Designing a nanobody against the chaperone modulator CbpM

CbpM is a small protein from Gammaproteobacteria that regulates the co-chaperone CbpA.

The target sequence: MADEFEVTFTVTEFCRYVGISHDELQEIVGLGVVEPKKTQTTEWCFDHEALCVVRRATQLHRELDLDWSGIAVALTLMGNIEQLRDENQRLRRQLRRFLTDRPAS

The starting nanobody: QVQLQESGGGLVQAGSSLRLACAATGSISRLIGMGWYRQAPGKQRGMVAIINEDGIALYADSVKGRFTISRDNAKNTVYLQMNSLKPEDTATYYCHAAVLEDDGGLIGEYDYWGQGTQVTVSS

Backbone model:
Amino acid sequence: MADEFEVTFTVTEFCRYVGISHDELQEIVGLGVVEPKKTQTTEWCFDHEALCVVRRATQLHRELDLDWSGIAVALTLMGNIEQLRDENQRLRRQLRRFLTDRPAS
Amino acid sequence: QVQLQESGGGLVQAGSSLRLACAATGSISRLIGMGWYRQAPGKQRGMVAIINEDGIALYADSVKGRFTISRDNAKNTVYLQMNSLKPEDTATYYCHAAVLEDDGGLIGEYDYWGQGTQVTVSS
């Protein structure tokens, strides 16, 4: 049966689309920013989620003038911020429901 | 917020062509990518073609050589020219946009989806 995400990209396609070199992709993978799909025979391939992650990393690389190690740290921290913001919004909605559902008295 | 308006779907015979269009409107900071995905009944939504802000495109293997994605940056519109249509291309086609937004000094990437347009290819 085909995988849930059936489309993958070769290293050449991936690098061309996101605008990075092969050496840069190897560094990004080595830093753990993205994980290639398992290939037992020859070549890395990448799915659509990996494409989105590296596109974000490349944008930060251009805008912040950080090396790839710095980008890896930045992405981790930005992910933590998103998680905390989502949790904060969830807790605020719960508080508002509690206050709205309070009985008069 | 970004709204996506799709058009161009329909019922056609195998071997025919269709052209889909998707216009992005609303509060668009930076549109870094647009594309088309499709979903047949009982299957997962899959990428058909995507194009970045520099005009570099990627295609699913099943549509390479038959479909062409293009982008009009002035109109924030993406097109999908679908040639030599096959019954296997029958699906709901969804427009997708990836937008970078500056949310109070933080850079966030947001995904927006259209409601879908039906493409049906009869044999």

The site on CbpM combines helical residues, including Glu13, Arg16, Tyr17, His48 and a stretch from Arg55 to Glu63, with loop residues such as Val7 and Phe9. Numbering runs sequentially along each chain, without an antibody scheme. All structures and binding effects here are computed rather than measured. Each variant makes its replacements in the incumbent, the best nanobody so far, and is compared with it.

1. N52Q+L100I alters two binder loops. In CDR2, Asn52 lies against target Tyr17 and hydrogen-bonds to its backbone, while Leu100 in CDR3 rests on target Gln59. The variant is predicted to bind far less avidly than the incumbent and is dropped. No reliable complex emerges. Glutamine's extra carbon may push the amide past its backbone partner, though Ile100 could also contribute.

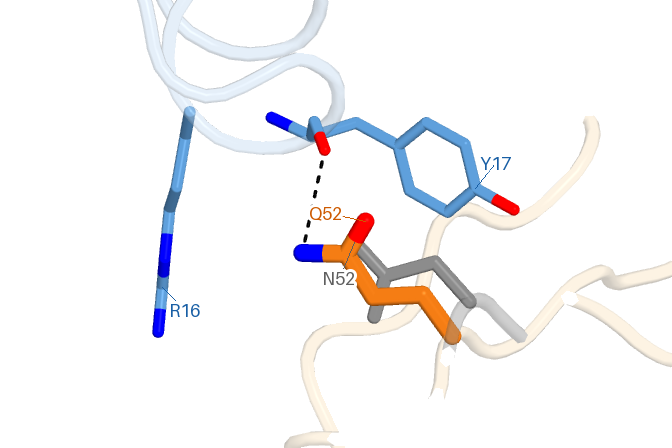
N52Q beside target Arg16 and Tyr17, with the old side chain gray, the new one orange and target residues blue. Only one of the repeated predictions is pictured each time, with dashes for its possible hydrogen bonds; the discussion ignores those that don't recur across predictions.

2. I32L+N52Q+L100G changes the same two positions plus Ile32 in CDR1, which leans on target Arg55. This variant binds much worse, as modelled, so the starting design stays. Its position on the target is uncertain. Gln52 is the replacement shared with the previous variant, which casts suspicion on it.

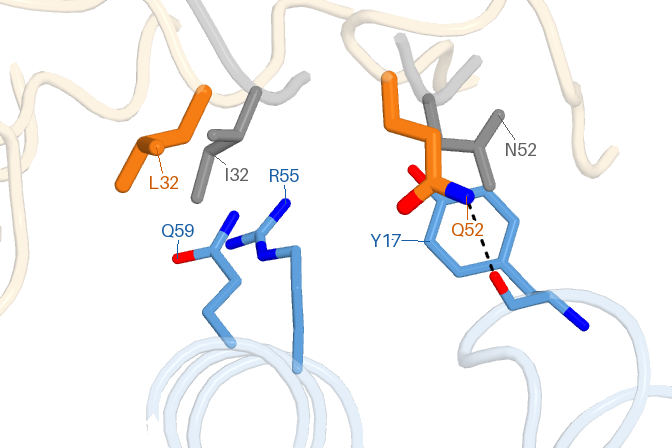
N52Q and I32L with target Tyr17, Arg55 and Gln59.

3. I51T+N52T puts threonine at Asn52 and at neighboring Ile51, which only grazes target Tyr17. The pair is expected to leave the binder holding the target far less tightly, and it is discarded. The model cannot settle on a complex. Threonine is polar, but its short, branched side chain may not reach the backbone as asparagine does.

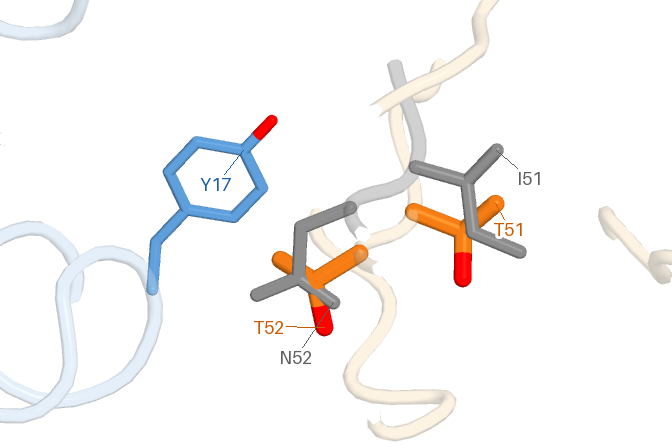
N52T and I51T next to target Tyr17.

4. R30T+N52T+D103K spans all three CDRs. Besides Asn52, it replaces Arg30, which hydrogen-bonds to target Gln59 and pairs with Glu63 near the like-charged Arg62, and Asp103, which has no lasting contact. The predicted effect is a large reduction in binding, leaving the incumbent in place. With no trustworthy structure, the loss of Arg30 cannot be separated from that of Asn52.

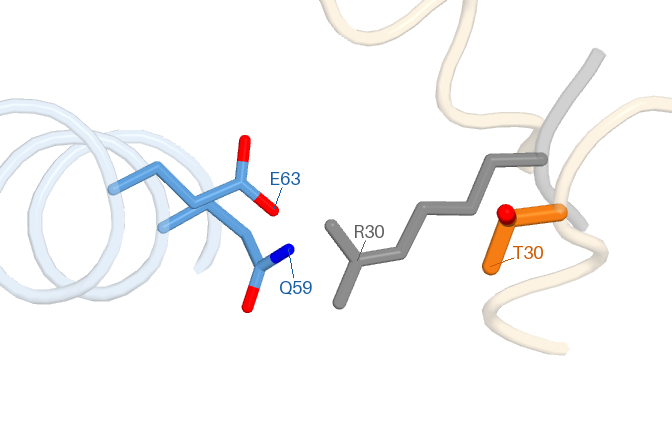
R30T with target Gln59 and Glu63.

5. I51M+N52Y+L58I stays within CDR2, where Ile51 and Asn52 adjoin target Tyr17 and Leu58 lies across Phe9, Glu13 and Tyr17. What is predicted to follow is severe impairment, and the variant is set aside. Again there is no dependable binding mode. A tyrosine ring may be too large for asparagine's place, and isoleucine's branching could disturb the neighboring packing.

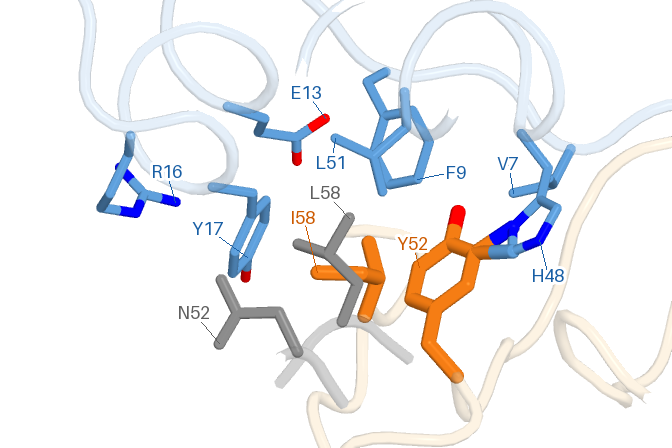
L58I and N52Y among target Val7, Phe9, Glu13, Arg16, Tyr17, His48 and Leu51.

6. G33E+L100V adds a side chain at Gly33 in CDR1, which has no steady contact, and shortens Leu100 at target Gln59. The variant is predicted to bind more avidly and becomes the incumbent. Glu33 hydrogen-bonds to target Tyr17 and forms a salt bridge with Arg55, while Val100 loses its contact. The nanobody shifts, bringing its Gln44 onto target Phe5 and its Ile107 onto Met78, and breaking the backbone bond from its Ala57 to Arg16. Linking two target helices through Glu33 is an appealing explanation, but neither replacement is tested alone.

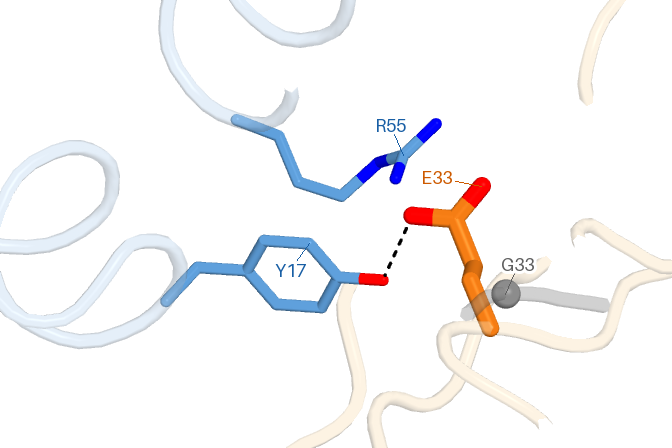
G33E with target Tyr17 and Arg55.

7. E33P+A98S+I107L replaces that glutamate, along with Ala98, which brushes target Arg55, and Ile107, which sits on Met78. The variant binds about equally, as modelled, and is not kept. Pro33 packs against Arg55, while Ser98 and Leu107 behave like their predecessors. The salt bridge therefore seems dispensable here, perhaps because filling the space beside Arg55 serves as well.

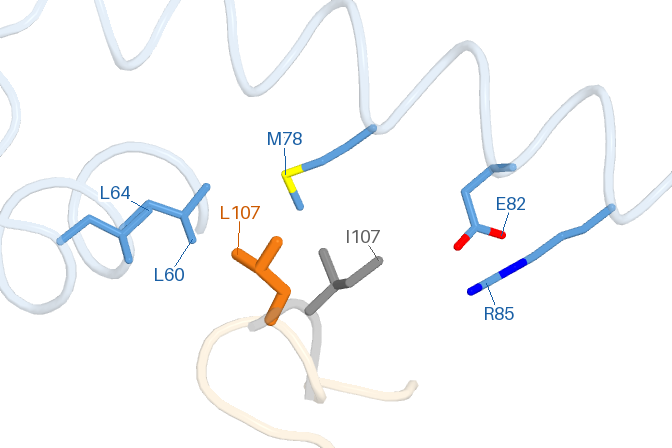
I107L near target Leu60, Leu64, Met78, Glu82 and Arg85.

8. A57P+E109L changes Ala57, now without a steady partner, and Glu109 in CDR3, which pairs with target Arg55 and lies against Arg56. The binder is expected to hold on just as tightly, and the incumbent stands. Pro57 skims target Arg16 and Tyr17, Leu109 skims Arg55 and Arg56, and binder Ile107 moves from Met78 to Glu63. Binder Asp111 picks up a salt bridge to Arg55, which may offset the one removed.

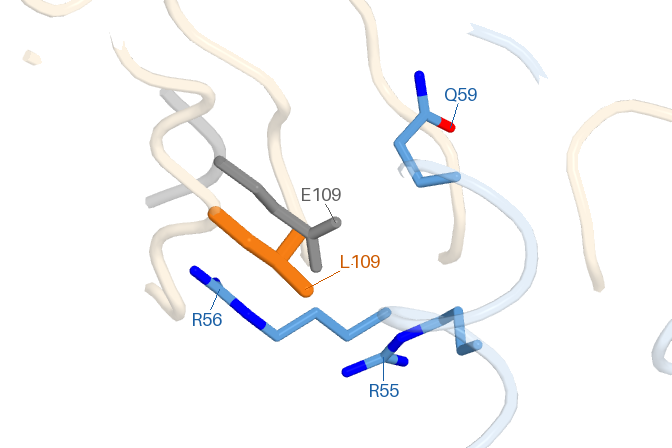
E109L with target Arg55, Arg56 and Gln59.

9. I32L+L106I swaps isomers at Ile32, against target Arg55, and Leu106, in light contact with Leu60, Glu63 and Leu64. The computed effect on binding is essentially nothing, so neither is adopted. Leu32 only brushes Arg55 and Gln59, and Ile106 finds no steady partner. Binder Tyr37 and Gln44 also stop packing on His48 and Phe5, suggesting that these contacts matter little here.

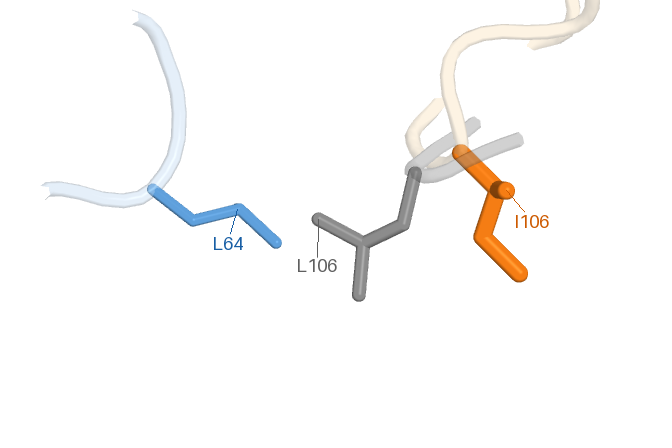
L106I beside target Leu64.

10. L106F+D111T enlarges the loosely engaged Leu106 and removes the charge of Asp111, which has no steady contact in the incumbent. No net effect on binding is predicted, and the incumbent remains. Phe106 reaches target Met78 as binder Ile107 leaves it, plausibly an even trade of hydrophobic contacts. Thr111 stays unengaged, and binder Tyr37 loses its hold on target His48.

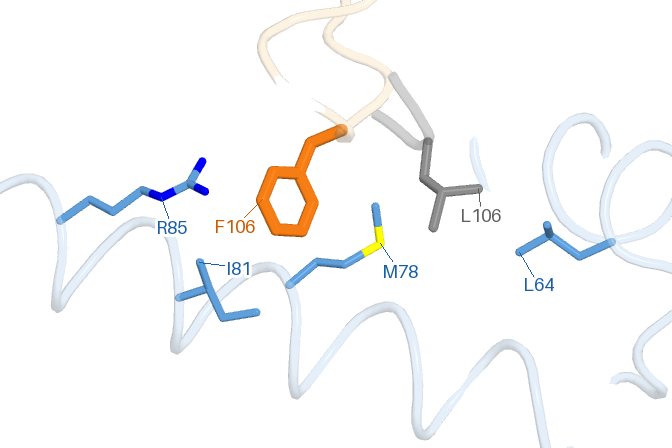
L106F with target Leu64, Met78, Ile81 and Arg85.

11. I50V+D111T combines the same change at the idle Asp111 with trimming Ile50, which rests on target Tyr17. The variant is predicted to bind less avidly and is dropped. Val50 still meets Tyr17, Thr111 has no partner, and binder Ala60 gains contact with target Val7. These contacts do not explain the decline.

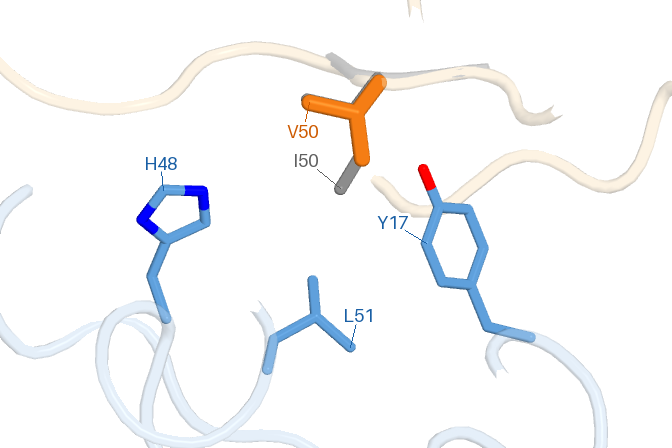
I50V with target Tyr17, His48 and Leu51.

12. N52D+L58S+E109D alters Asn52 at target Tyr17, Leu58 on Phe9, Glu13, Tyr17 and Leu51, and Glu109 at Arg55 and Arg56. The variant binds far worse, as modelled, and is discarded. No convincing complex is found. Aspartate keeps asparagine's shape but lacks its side-chain hydrogen-bond donor, and serine gives up leucine's hydrophobic surface. Either could be responsible, as could the shorter acid at 109.

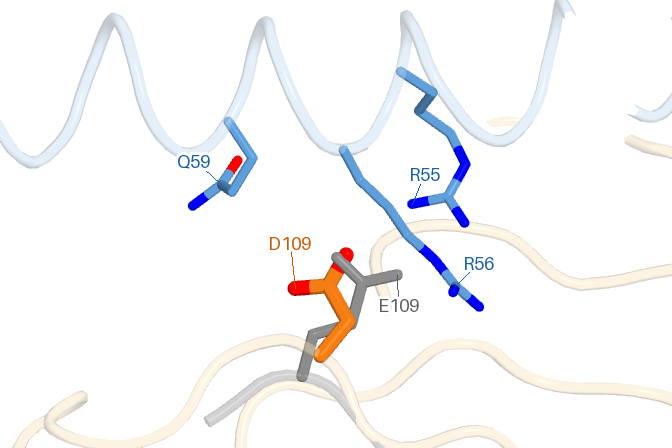
E109D near target Arg55, Arg56 and Gln59, with the variant laid onto the earlier design's pose.

13. I50T+I56T makes two CDR2 side chains polar: Ile50, on target Tyr17, and Ile56, on Arg16 and Tyr17. The binder is expected to attach much less tightly, so the incumbent stays. The placement becomes unreliable even with Asn52 intact. Hydroxyl groups may be poorly suited to covering an aromatic ring and the nonpolar stem of an arginine.

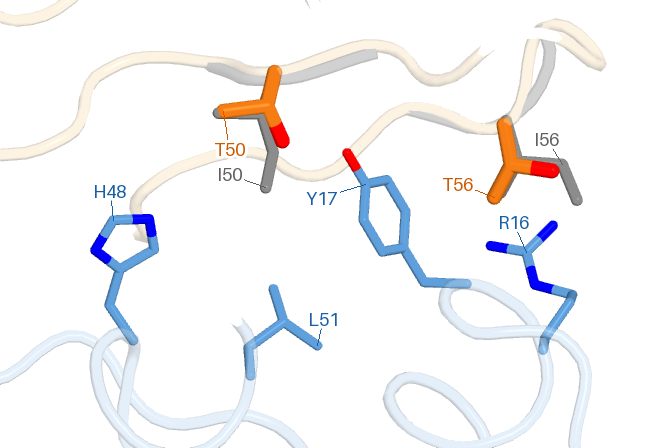
I50T and I56T with target Arg16, Tyr17, His48 and Leu51, with the variant laid onto the earlier design's pose.

14. L106I+I107G+E109L reworks CDR3, where Leu106 grazes target Leu60, Glu63 and Leu64, Ile107 covers Met78, and Glu109 engages Arg55 and Arg56. The predicted effect is improved binding, and this becomes the incumbent. Ile106 packs on Leu64, the Gly107 backbone hydrogen-bonds to Arg56 and Glu63, and Leu109 adds packing and a backbone bond at Arg56. Binder Ala98 and Asp111 engage Arg55, while Gln44 leaves Phe5. L106I and E109L each appeared in neutral variants, so glycine may be what lets the loop settle against the helix, though it is not isolated.

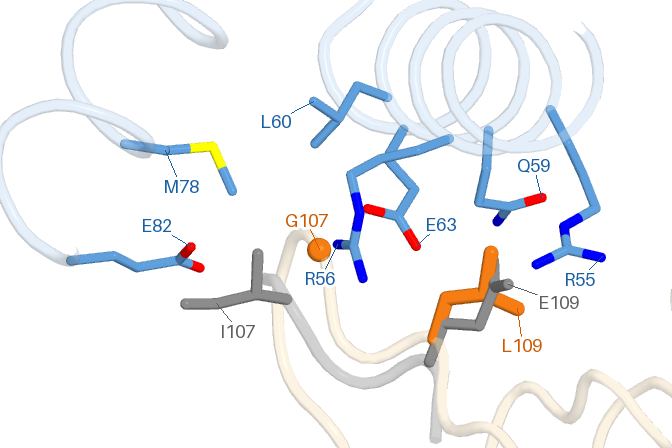
I107G and E109L with target Arg55, Arg56, Gln59, Leu60, Glu63, Met78 and Glu82.

15. R30K+I50G+L109V changes Arg30 at target Gln59 and Arg62, Ile50 at Tyr17, and Leu109 at Arg56. No net effect is expected to follow, and the variant is not carried forward. Lys30 keeps the Gln59 hydrogen bond, and Val109 rests on Arg55 and Gln59. Gly50 hardly meets Tyr17, but the backbone of binder Ile51 bonds to it, and binder Met47 and Ala60 reach Leu51 and Val7. That repacking may compensate, and it argues against a simple size rule at position 50.

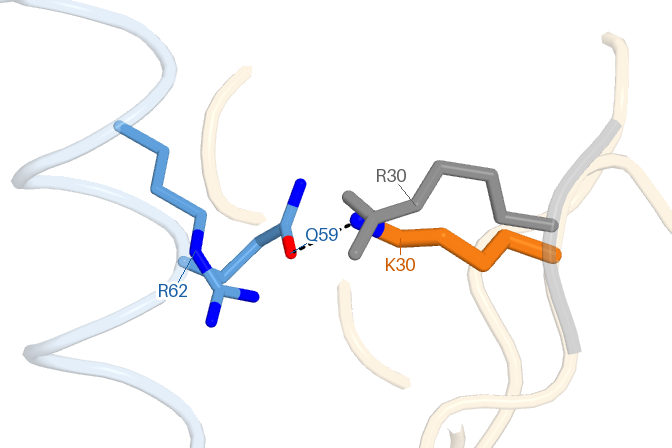
R30K with target Gln59 and Arg62.

16. L31I+I32N+G108L replaces Ile32, against target Arg55, and two residues without steady contacts, Leu31 and Gly108. The variant is predicted to bind more avidly and takes over as incumbent. Ile31 stays unengaged, Asn32 still lies on Arg55, and Leu108 covers target Met78. The Gly107 backbone trades Arg56 for Gln59, Ile106 gains Glu63, and Leu109 packs on Arg55 as Ala98 leaves it. Regaining a hydrophobic partner for Met78 while keeping Gly107 plausibly helps, although the three replacements share the credit.

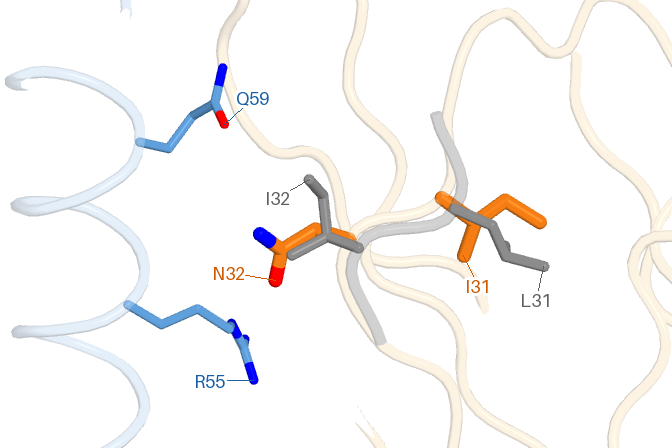
I32N and L31I with target Arg55 and Gln59.

17. N32I+G107L+L109E changes Asn32 on target Arg55, Gly107 with its backbone bonds to Gln59 and Glu63, and Leu109 along Arg55, Arg56 and Gln59. The variant binds far worse, as modelled, and is dropped. Ile32 and Leu107 make only glancing contacts. Glu109 pairs with Arg55, but binder Asp111 loses that bridge, Ile106 leaves Leu64, and Arg30 loses its bond to Gln59. Earlier designs tolerate all three incoming residues, so the cause seems to be context, perhaps a reshaped CDR3 with no room for leucine at 107.

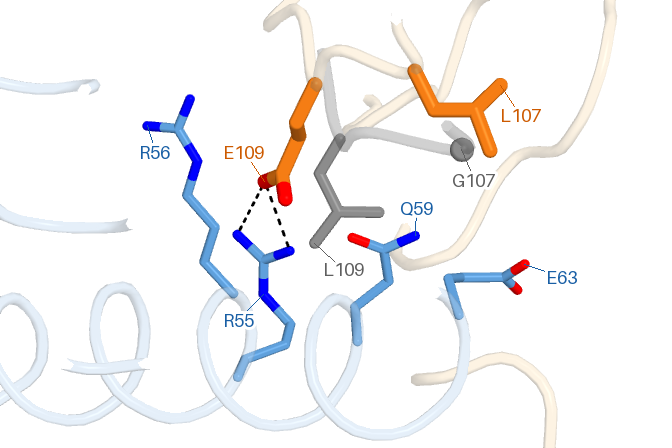
L109E and G107L with target Arg55, Arg56, Gln59 and Glu63.

The best design overall is variant 16, predicted to bind far better than the start, with a confidently modelled interface. It carries L31I+I32N+G33E+L100V+L106I+I107G+G108L+E109L.

Its sequence: QVQLQESGGGLVQAGSSLRLACAATGSISRINEMGWYRQAPGKQRGMVAIINEDGIALYADSVKGRFTISRDNAKNTVYLQMNSLKPEDTATYYCHAAVVEDDGGIGLLYDYWGQGTQVTVSS

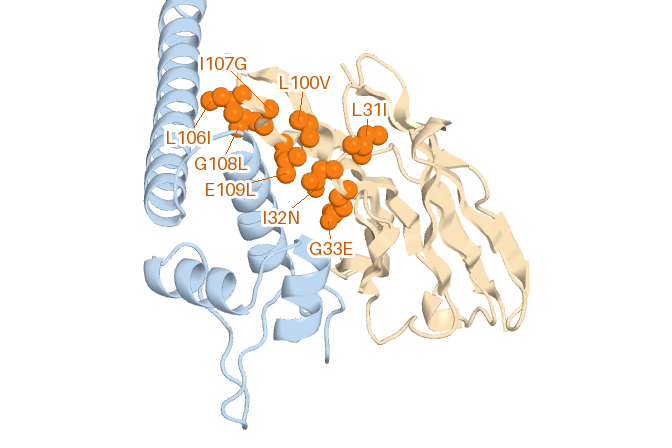
The final complex, with the target pale blue, the binder pale orange and side chains that differ from the start as orange spheres.

The predictions favor a binder that surrounds target Tyr17. That means Asn52 bonding to its backbone, with hydrophobic Ile50, Ile56 and Leu58 around it and framework Met47 and Tyr37 covering nearby Val7, Phe9 and His48. Every variant replacing Asn52 fares far worse in the models, though always alongside other changes, and polar replacements of its hydrophobic neighbors also look best avoided.

Along the helix bearing target Arg55, the predictions favor a side chain at binder position 33, glutamate or apparently proline, an acid at 111 for Arg55 and Arg56, and a long hydrogen-bond donor at 30 for Gln59. In CDR3 they favor glycine at 107, whose backbone can meet Gln59 and Glu63, flanked by aliphatic residues: 106 for target Leu64, 108 for Met78 and 109 for the arginine stems. Once that loop is in place, the combination to avoid is bulk at 107 with charge at 109, even though it offers a salt bridge.